Editing a nanobody against a Bacillaceae DUF2553 family protein

Target, a DUF2553 family protein or possibly one domain of it: MSMIHIMNVTDKVIAKVRDDYVELYLQKERIGTVKFLEEGKVYDMIEGYEYEDNQILKLIDCAQEPIQYVEDCDLGWC

Starting nanobody: QVQLVESGGGLVQAEGSLRLSCLVSGDVDYLALAGWYRQAPGKQREFVARIQNDDTTRYADSVRGRFTISKDNSKKTLYLQMGSLQPEDTAVYYCRLVDRRKYWGQGTQVTVSS

A model of the two together, with the target as the first chain:
């Protein structure tokens, strides 16, 4: 059985600007890109990450572990 | 294998109400990160509302106070109660589910006449 914890990581993401797009990183891992089109920005996030309404969310698939409980996972680990 | 089917759209007069439903079928245990988006003709798809597995909600500023998102995990169904509808709410409304994968529905048309 899996439980998904959703963590807002927006303030921890680092953007690296390239010539015509932006790379998004969390702790040295590239988690997505932003491309600038005529209609607006397009976010392309890797699996486990979601962009929505100016927030970047990390979806953590937590197994049911005896020591850590998903509902107490508020600071970045399960 | 996972399908999202919206329903409840239609034609309604301004200040009216509609309730949209999104039935999720397939191999999904519960609704982890679910939401509604909309797309008016000639515009980009925009965020409307979301609900998380802990029932935390978020709304676009343009619908806050008028729309309410909810879910029923036992029925695998996501809802959007839309009140005080205005012509600018006219759009195709899509449900979205993010679990391990990202899913979109086919959309349901909402038309608000003045």
């Amino acid at each position: 059985m899996s439980m998904i914890h959703i963590m807002n990581v927006t303030d921890k993401v680092i953007a690296k600007v390239r010539d015509d797009y932006v790379e998004l990183y969390l702790q040295k891992e590239r988690i997505g890109t932003v491309k600038f089109l005529e209609e607006g920005k397009v976010y392309d996030m890797i699996e486990g990450y979601e962009y929505e309404d100016n927030q970047i969310l990390k979806l953590i698939d937590c197994a049911q572990e005896p020591i850590q409980y998903v509902e107490d996972c508020d600071l970045g680990w399960c | 294998q996972v399908q999202l089917v919206e329903s409840g759209g239609g034609l309604v007069q301004a200040e009216g109400s509609l309730r949209l439903s999104c039935l999720v079928s397939g191999d999904v245990d519960y609704l982890a990160l679910a939401g509604w988006y909309r797309q008016a003709p000639g515009k980009q798809r925009e965020f409307v509302a979301r609900i998380q597995n802990d029932d935390t909600t978020r709304y676009a500023d343009s619908v806050r106070g008028r729309f309410t998102i909810s879910k029923d995990n036992s029925k695998k169904t996501l809802y959007l109660q839309m009140g005080s509808l205005q012509p600018e709410d006219t759009a195709v409304y899509y449900c979205r589910l993010v679990d391990r994968r990202k899913y979109w529905g086919q959309g349901t048309q909402v038309t608000v006449s003045s």

The site lay mostly on the target's strands and included Ile4, Ile6, Leu57 and Leu59, along with the acidic Glu50, Glu52, Asp53 and Asp61. All three of the nanobody's binding loops (CDRs) and part of its framework touched it. Numbering is sequential along each chain, not by an antibody scheme, and every edit is on the binder. All structures and binding outcomes here were computed, and none was measured.

In the starting binder, Tyr30Ser + Tyr59Phe was predicted to boost binding. Tyr30 in CDR1 had hydrogen bonded to the backbone of target Ile4, whereas serine made no lasting contact. Phe59 in CDR2 only grazed target Asp53, and framework Gln44 gained a hydrogen bond to the backbone of target Lys41. These small shifts did not clearly explain the gain. Both edits were carried forward.

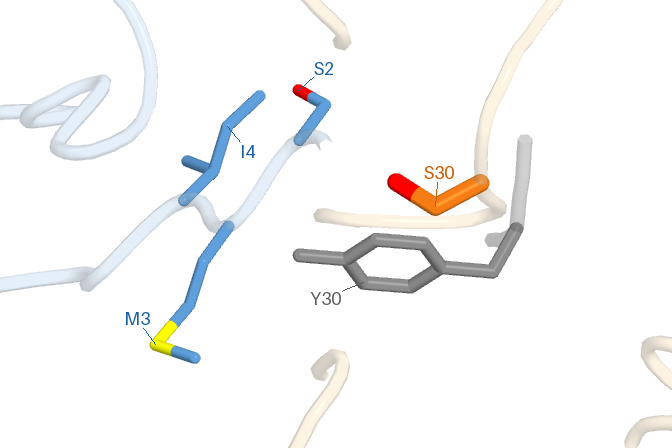
Tyr30Ser near target Ser2, Met3 and Ile4, with the old side chain gray, the new one orange and target residues blue. Dashes in these pictures mark polar contacts in a single prediction; the text goes by what most predictions agree on, which may be fewer bonds.

For Arg50Tyr + Asn53Glu + Arg58Gln + Val98Leu, the predicted binding outlook was strongly negative against the best design so far. The binder could no longer be placed reliably. In CDR2, Arg50 had formed a salt bridge with target Glu52 and a hydrogen bond with Gln55, while Arg58 had paired with target Asp53. Removing both positive charges and adding a negative one probably suited this acidic surface badly, though no edit was isolated.

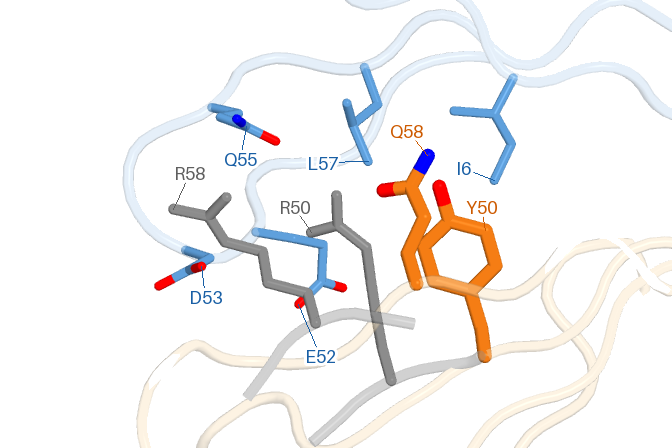
Arg50Tyr and Arg58Gln near target Glu52, Asp53 and Gln55.

Once Asn53Val + Val98His + Asp99Met + Arg100Lys was introduced, the binder was expected to bind much more loosely, and its position became uncertain. Asn53 in CDR2 had hydrogen bonded to the backbone of target Ile4, which a valine side chain cannot do. In CDR3, Val98 had rested on target Leu59, and Arg100 had reached target Ser2 and Asp61. Any of these could have mattered.

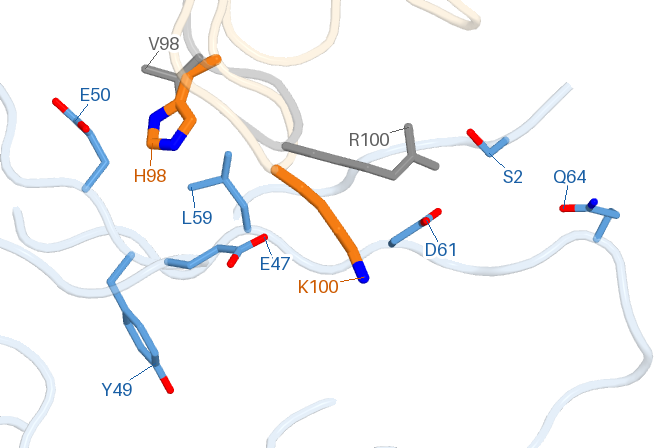
Val98His and Arg100Lys near target Ser2, Glu50, Leu59 and Asp61.

When it came to Ala32Gly + Lys102Met, predicted binding got far worse, with no dependable complex. Ala32 in CDR1 had sat against target Ile4, and glycine removed its methyl group. Lys102 in CDR3 had bonded to target Glu50 and the backbone of Tyr49. Methionine has similar length but lacks the charged tip those bonds needed. Either loss was a plausible cause.

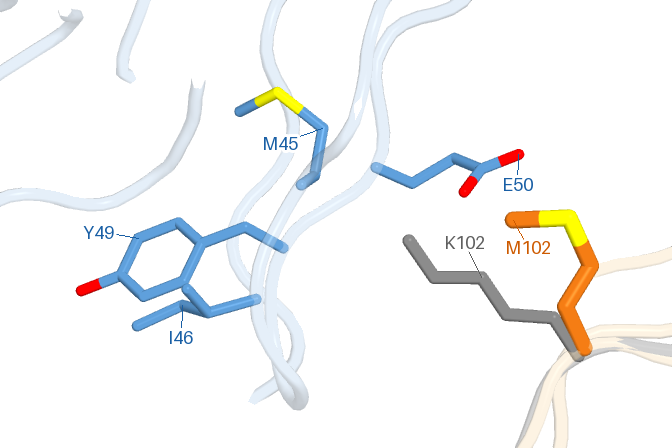
Lys102Met laid onto the earlier design's pose, near target Met45, Ile46, Tyr49 and Glu50.

With Ala32Ile + Arg50Trp, computed affinity fell sharply, and no convincing arrangement emerged. Isoleucine put a branched side chain where a methyl group had met target Ile4, and tryptophan could not reproduce the salt bridge to target Glu52. Crowding, lost charge or both may have been responsible.

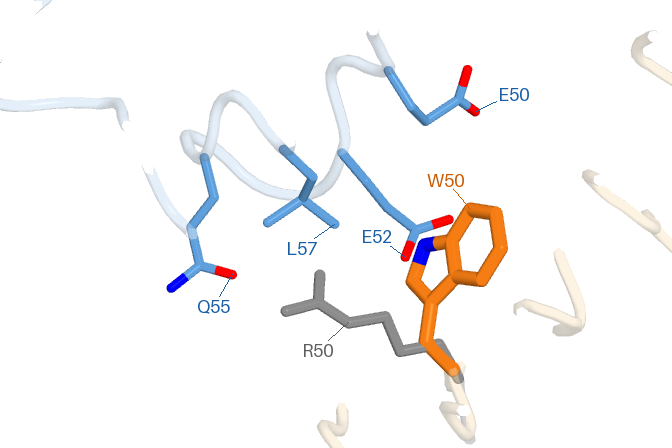
Arg50Trp laid onto the earlier design's pose, near target Glu50, Glu52, Gln55 and Leu57.

In the Arg96Leu variant, predicted recognition of the target was far poorer than in the best design so far. Arg96 in CDR3 had formed a salt bridge with target Glu50, and this edit alone left the docking unresolved. Leucine offers a carboxylate no partner, so the charge pair looked important even with binder Lys102 still present.

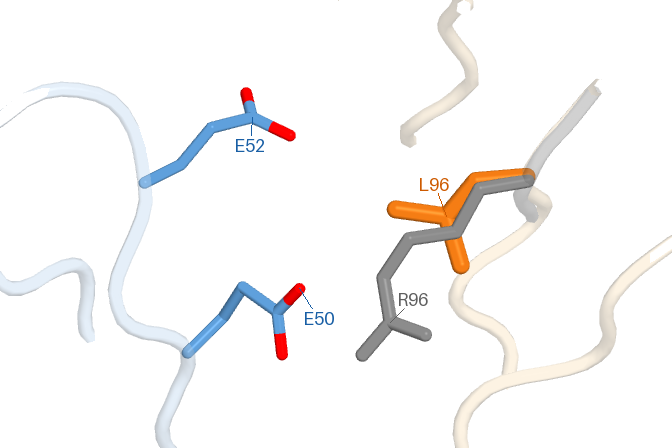
Arg96Leu laid onto the earlier design's pose, near target Glu50 and Glu52.

In this binder, Asn53Lys was predicted to reduce binding greatly, leaving no trustworthy placement. Asparagine's short amide had bonded to the backbone of target Ile4, and lysine was probably too long to do the same comfortably. Extra positive charge evidently did not help everywhere on this target.

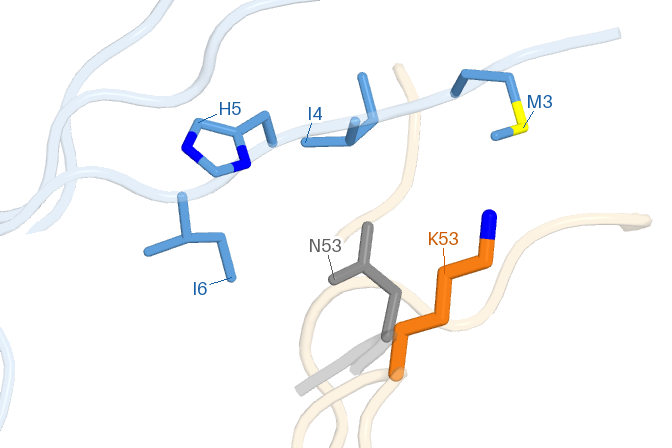
Asn53Lys near target Met3, Ile4, His5 and Ile6.

The computed outlook for Arg50Gly + Phe59Leu + Arg96Asn + Val98Ile was strongly negative, and the complex was poorly defined. The arginines that had paired with target Glu52 and Glu50 both disappeared. That probably outweighed the milder hydrophobic swaps beside target Asp53 and Leu59, whose own effects stayed hidden.

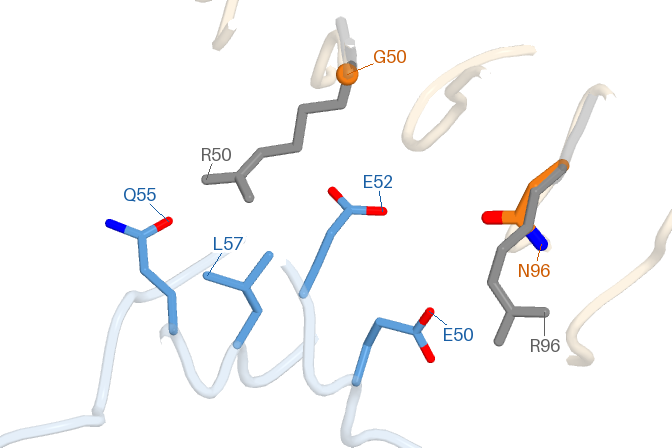
Arg50Gly and Arg96Asn laid onto the earlier design's pose, near target Glu50, Glu52 and Gln55.

Once Asp29Ser + Arg58Asn was made, the binder was predicted to hold the target far more loosely, with no clear orientation. Asp29 in CDR1 had leaned on target Ser2. Arg58 had lain against target Asp53 and Gln55, forming a salt bridge with the former. Short, neutral asparagine could not replace that, making it the likelier culprit.

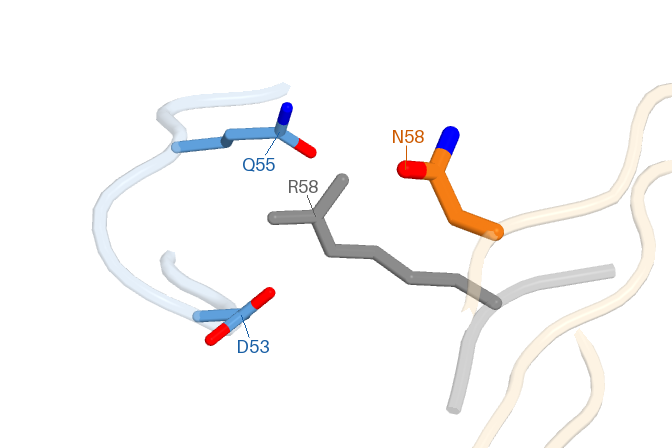
Arg58Asn near target Asp53 and Gln55.

As for Asp29Ser + Ala32Asp + Val98Ile + Arg101Leu, modelled binding got much worse, and the fit could not be established. Aspartate placed a charge where alanine had touched hydrophobic target Ile4, which looked the most suspect change. The residues touching target Ser2 and Leu59 changed too, while Arg101 in CDR3 had no persistent contact to lose.

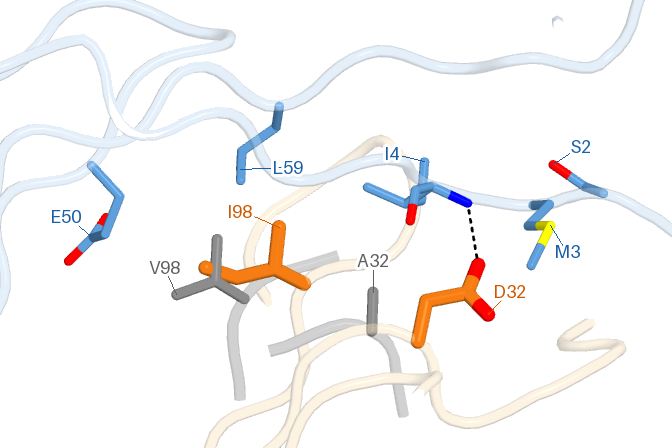
Ala32Asp and Val98Ile near target Ile4, Glu50 and Leu59.

With Arg58Gly + Asp99Pro, predicted affinity fell steeply, and the binder found no reliable position. Glycine removed the side chain that had paired with target Asp53. Asp99 had only brushed target Ile4 and Leu59, but proline restricts the backbone and might have distorted CDR3.

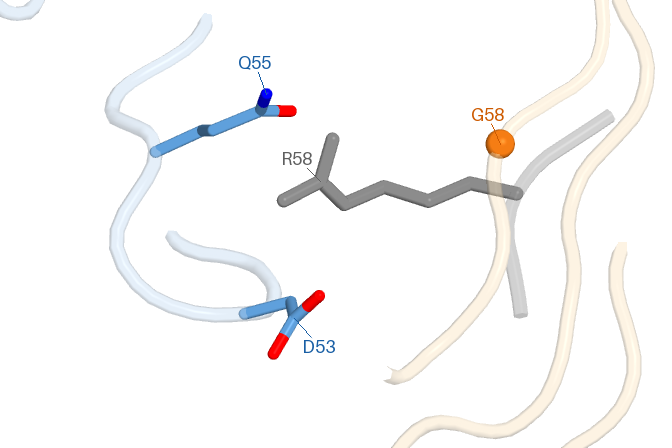
Arg58Gly near target Asp53 and Gln55.

In the Arg96Ala variant, computed recognition was far poorer, again without a credible complex. Alanine is too small to crowd anything, so this result and the leucine one together pointed to the missing salt bridge with target Glu50.

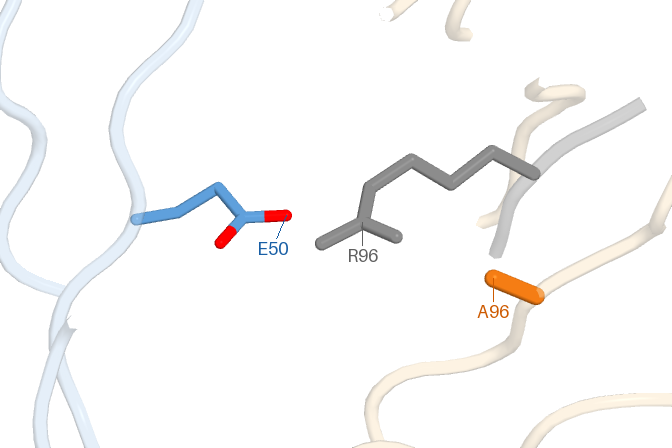
Arg96Ala laid onto the earlier design's pose, near target Glu50.

In this binder, Lys102Arg was predicted to boost binding. Arginine kept lysine's salt bridge to target Glu50 and hydrogen bond to the Tyr49 backbone. It also packed against Glu50 and bonded to the backbone of target Met45 and Ile46. Its broad guanidinium group can donate hydrogen bonds over a wider span, which probably suited this cluster of backbone oxygens. This became the best design so far.

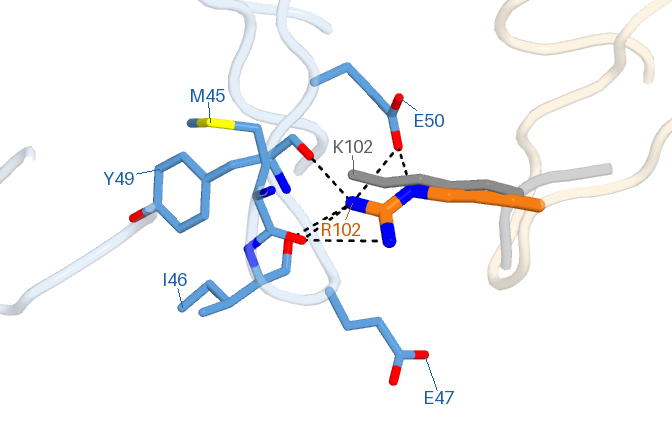
Lys102Arg near target Met45, Ile46, Tyr49 and Glu50.

For Ser30Gln + Gln52Ile + Asp99Leu + Arg101Leu, the predicted outlook was positive. Gln30 reached where serine had not, bonding to the backbone of target Ser2 and Ile4 and lying against Ile4. Leu99 also packed against Ile4, which aspartate had only skimmed. Ile52 in CDR2 kept glutamine's contact with target Ile6, now with a nonpolar side chain, while Leu101 gave up a faint contact with target Glu47.

Elsewhere, binder Asn53 gained contact with target Met3, binder Leu33 lost target Ile6, and framework Tyr37 lost target Glu52. Better coverage of the target's hydrophobic N-terminal strand plausibly outweighed the losses, though no single edit could be credited. All four were carried forward.

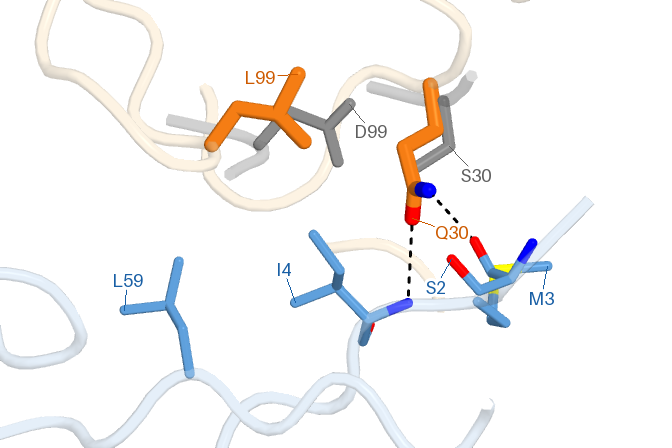
Ser30Gln and Asp99Leu near target Ser2, Met3, Ile4 and Leu59.

Once Arg50Ile + Leu99Ile was introduced, the binder was expected to bind far more loosely than the best design so far, and its placement became doubtful. Isoleucine at 50 could make neither the salt bridge to target Glu52 nor the hydrogen bond to Gln55. That seemed more serious than reshaping the hydrophobic side chain against target Ile4.

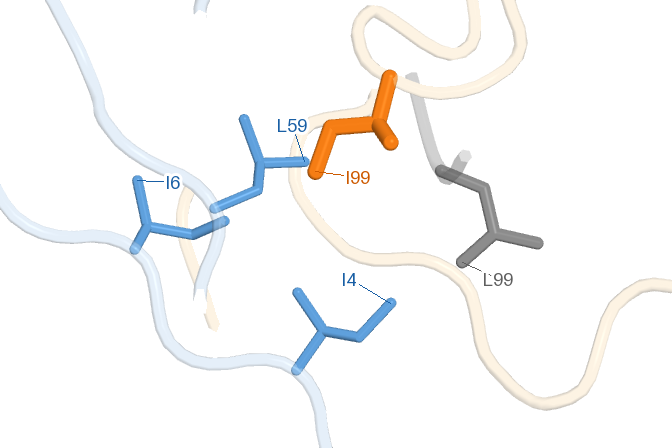
Leu99Ile laid onto the earlier design's pose, near target Ile4, Ile6 and Leu59.

When it came to Ala32Leu, predicted binding got far worse. Leucine still touched target Ile4, but binder Gln30 lost its hydrogen bond and packing there. Binder Leu33 traded target Glu50 for Leu59, and Arg58 gained bonds to target Glu52. The larger side chain apparently displaced its neighbors, and the new contacts did not compensate.

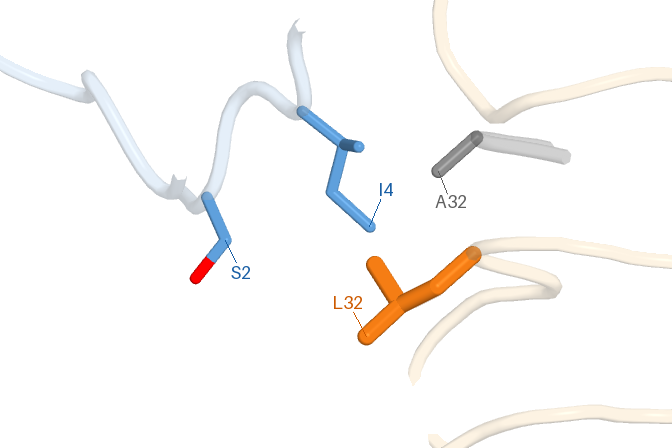
Ala32Leu near target Ser2 and Ile4.

With Ile52Arg + Arg100Lys, computed affinity fell. Arg52 kept the contact with target Ile6 and added Leu57, a salt bridge to Glu52 and a hydrogen bond to Gln55. Binder Arg50 and Arg58 gained salt bridges too. However, Lys100 touched target Asp61 without arginine's salt bridge, instead bonding backbone to backbone with target Gly48. Binder Gln30, Leu33 and Gln44 lost contacts with target Ser2, Leu57 and Glu39, respectively. The added charge pairs apparently did not repay this rearrangement, and the two edits could not be separated.

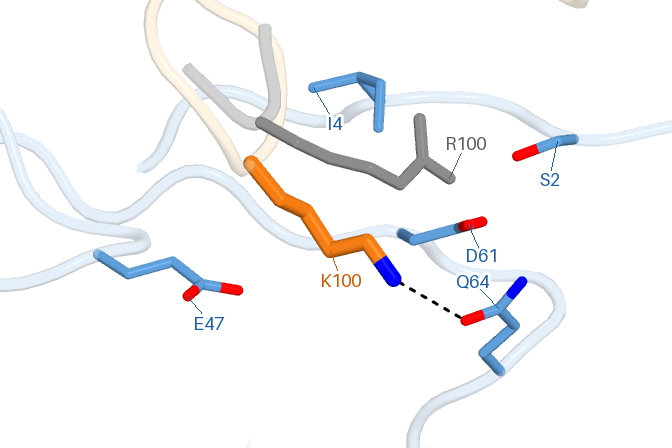
Arg100Lys near target Ser2, Glu47 and Asp61.

In the Gln30Tyr variant, predicted recognition was poorer than in the best design so far. Tyrosine kept the hydrogen bond to the backbone of target Ile4 and lay against Met3, but lost the Ser2 bond and the Ile4 packing. Binder Asn53 lost target Met3, and Gln44 lost its bond to target Glu39. A slim, flexible amide seemed to suit this stretch of backbone better than a ring.

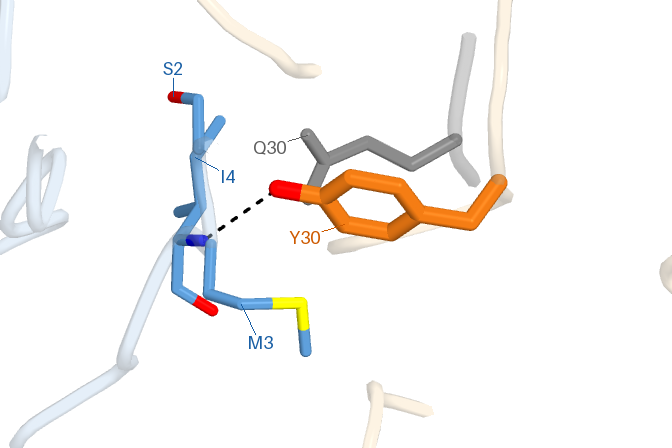
Gln30Tyr near target Ser2, Met3 and Ile4.

In this binder, Arg50Leu was predicted to reduce binding severely, leaving no well-defined complex. Leucine could offer packing, but no salt bridge to target Glu52 or hydrogen bond to Gln55. As a lone edit, it supported the idea that losing Arg50 had hurt the earlier combinations too.

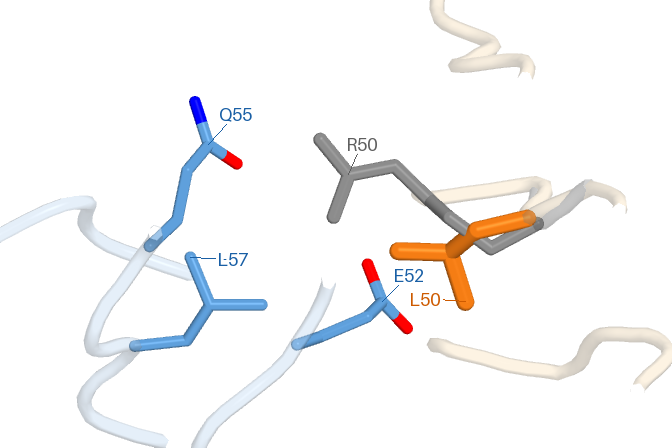
Arg50Leu laid onto the earlier design's pose, near target Glu52, Gln55 and Leu57.

The best design overall differed from the start by Tyr30Gln + Gln52Ile + Tyr59Phe + Asp99Leu + Arg101Leu + Lys102Arg. It was predicted to bind far better, with a confidently modelled interface.

Its sequence: QVQLVESGGGLVQAEGSLRLSCLVSGDVDQLALAGWYRQAPGKQREFVARIINDDTTRFADSVRGRFTISKDNSKKTLYLQMGSLQPEDTAVYYCRLVLRLRYWGQGTQVTVSS

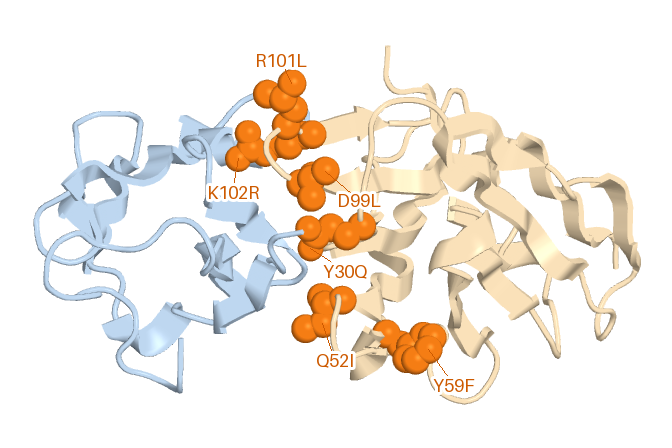
The whole final complex, with the target pale blue, the binder pale orange and side chains that differ from the start as orange spheres.

The predictions favored a binder with arginines facing the target's acidic residues: Arg50 at Glu52, Arg96 at Glu50, and Arg102 at Glu50 and the nearby backbone. Single edits supported each of these. Arg58 at target Asp53 and Arg100 at target Asp61 also looked worth keeping, though they were only changed in combinations.

Along the target's N-terminal strand, the predictions favored amides at binder positions 30 and 53 to bond with the backbone, and a small alanine at 32 against Ile4. The best design covered the hydrophobic patch with Leu99 on target Ile4, Ile52 on Ile6, Leu33 on Leu57 and Val98 on Leu59, although none of these was tested alone. The changes to avoid, by these predictions, were neutralizing the paired arginines, enlarging Ala32, putting a ring at 30 in place of glutamine, and replacing Asn53 with lysine.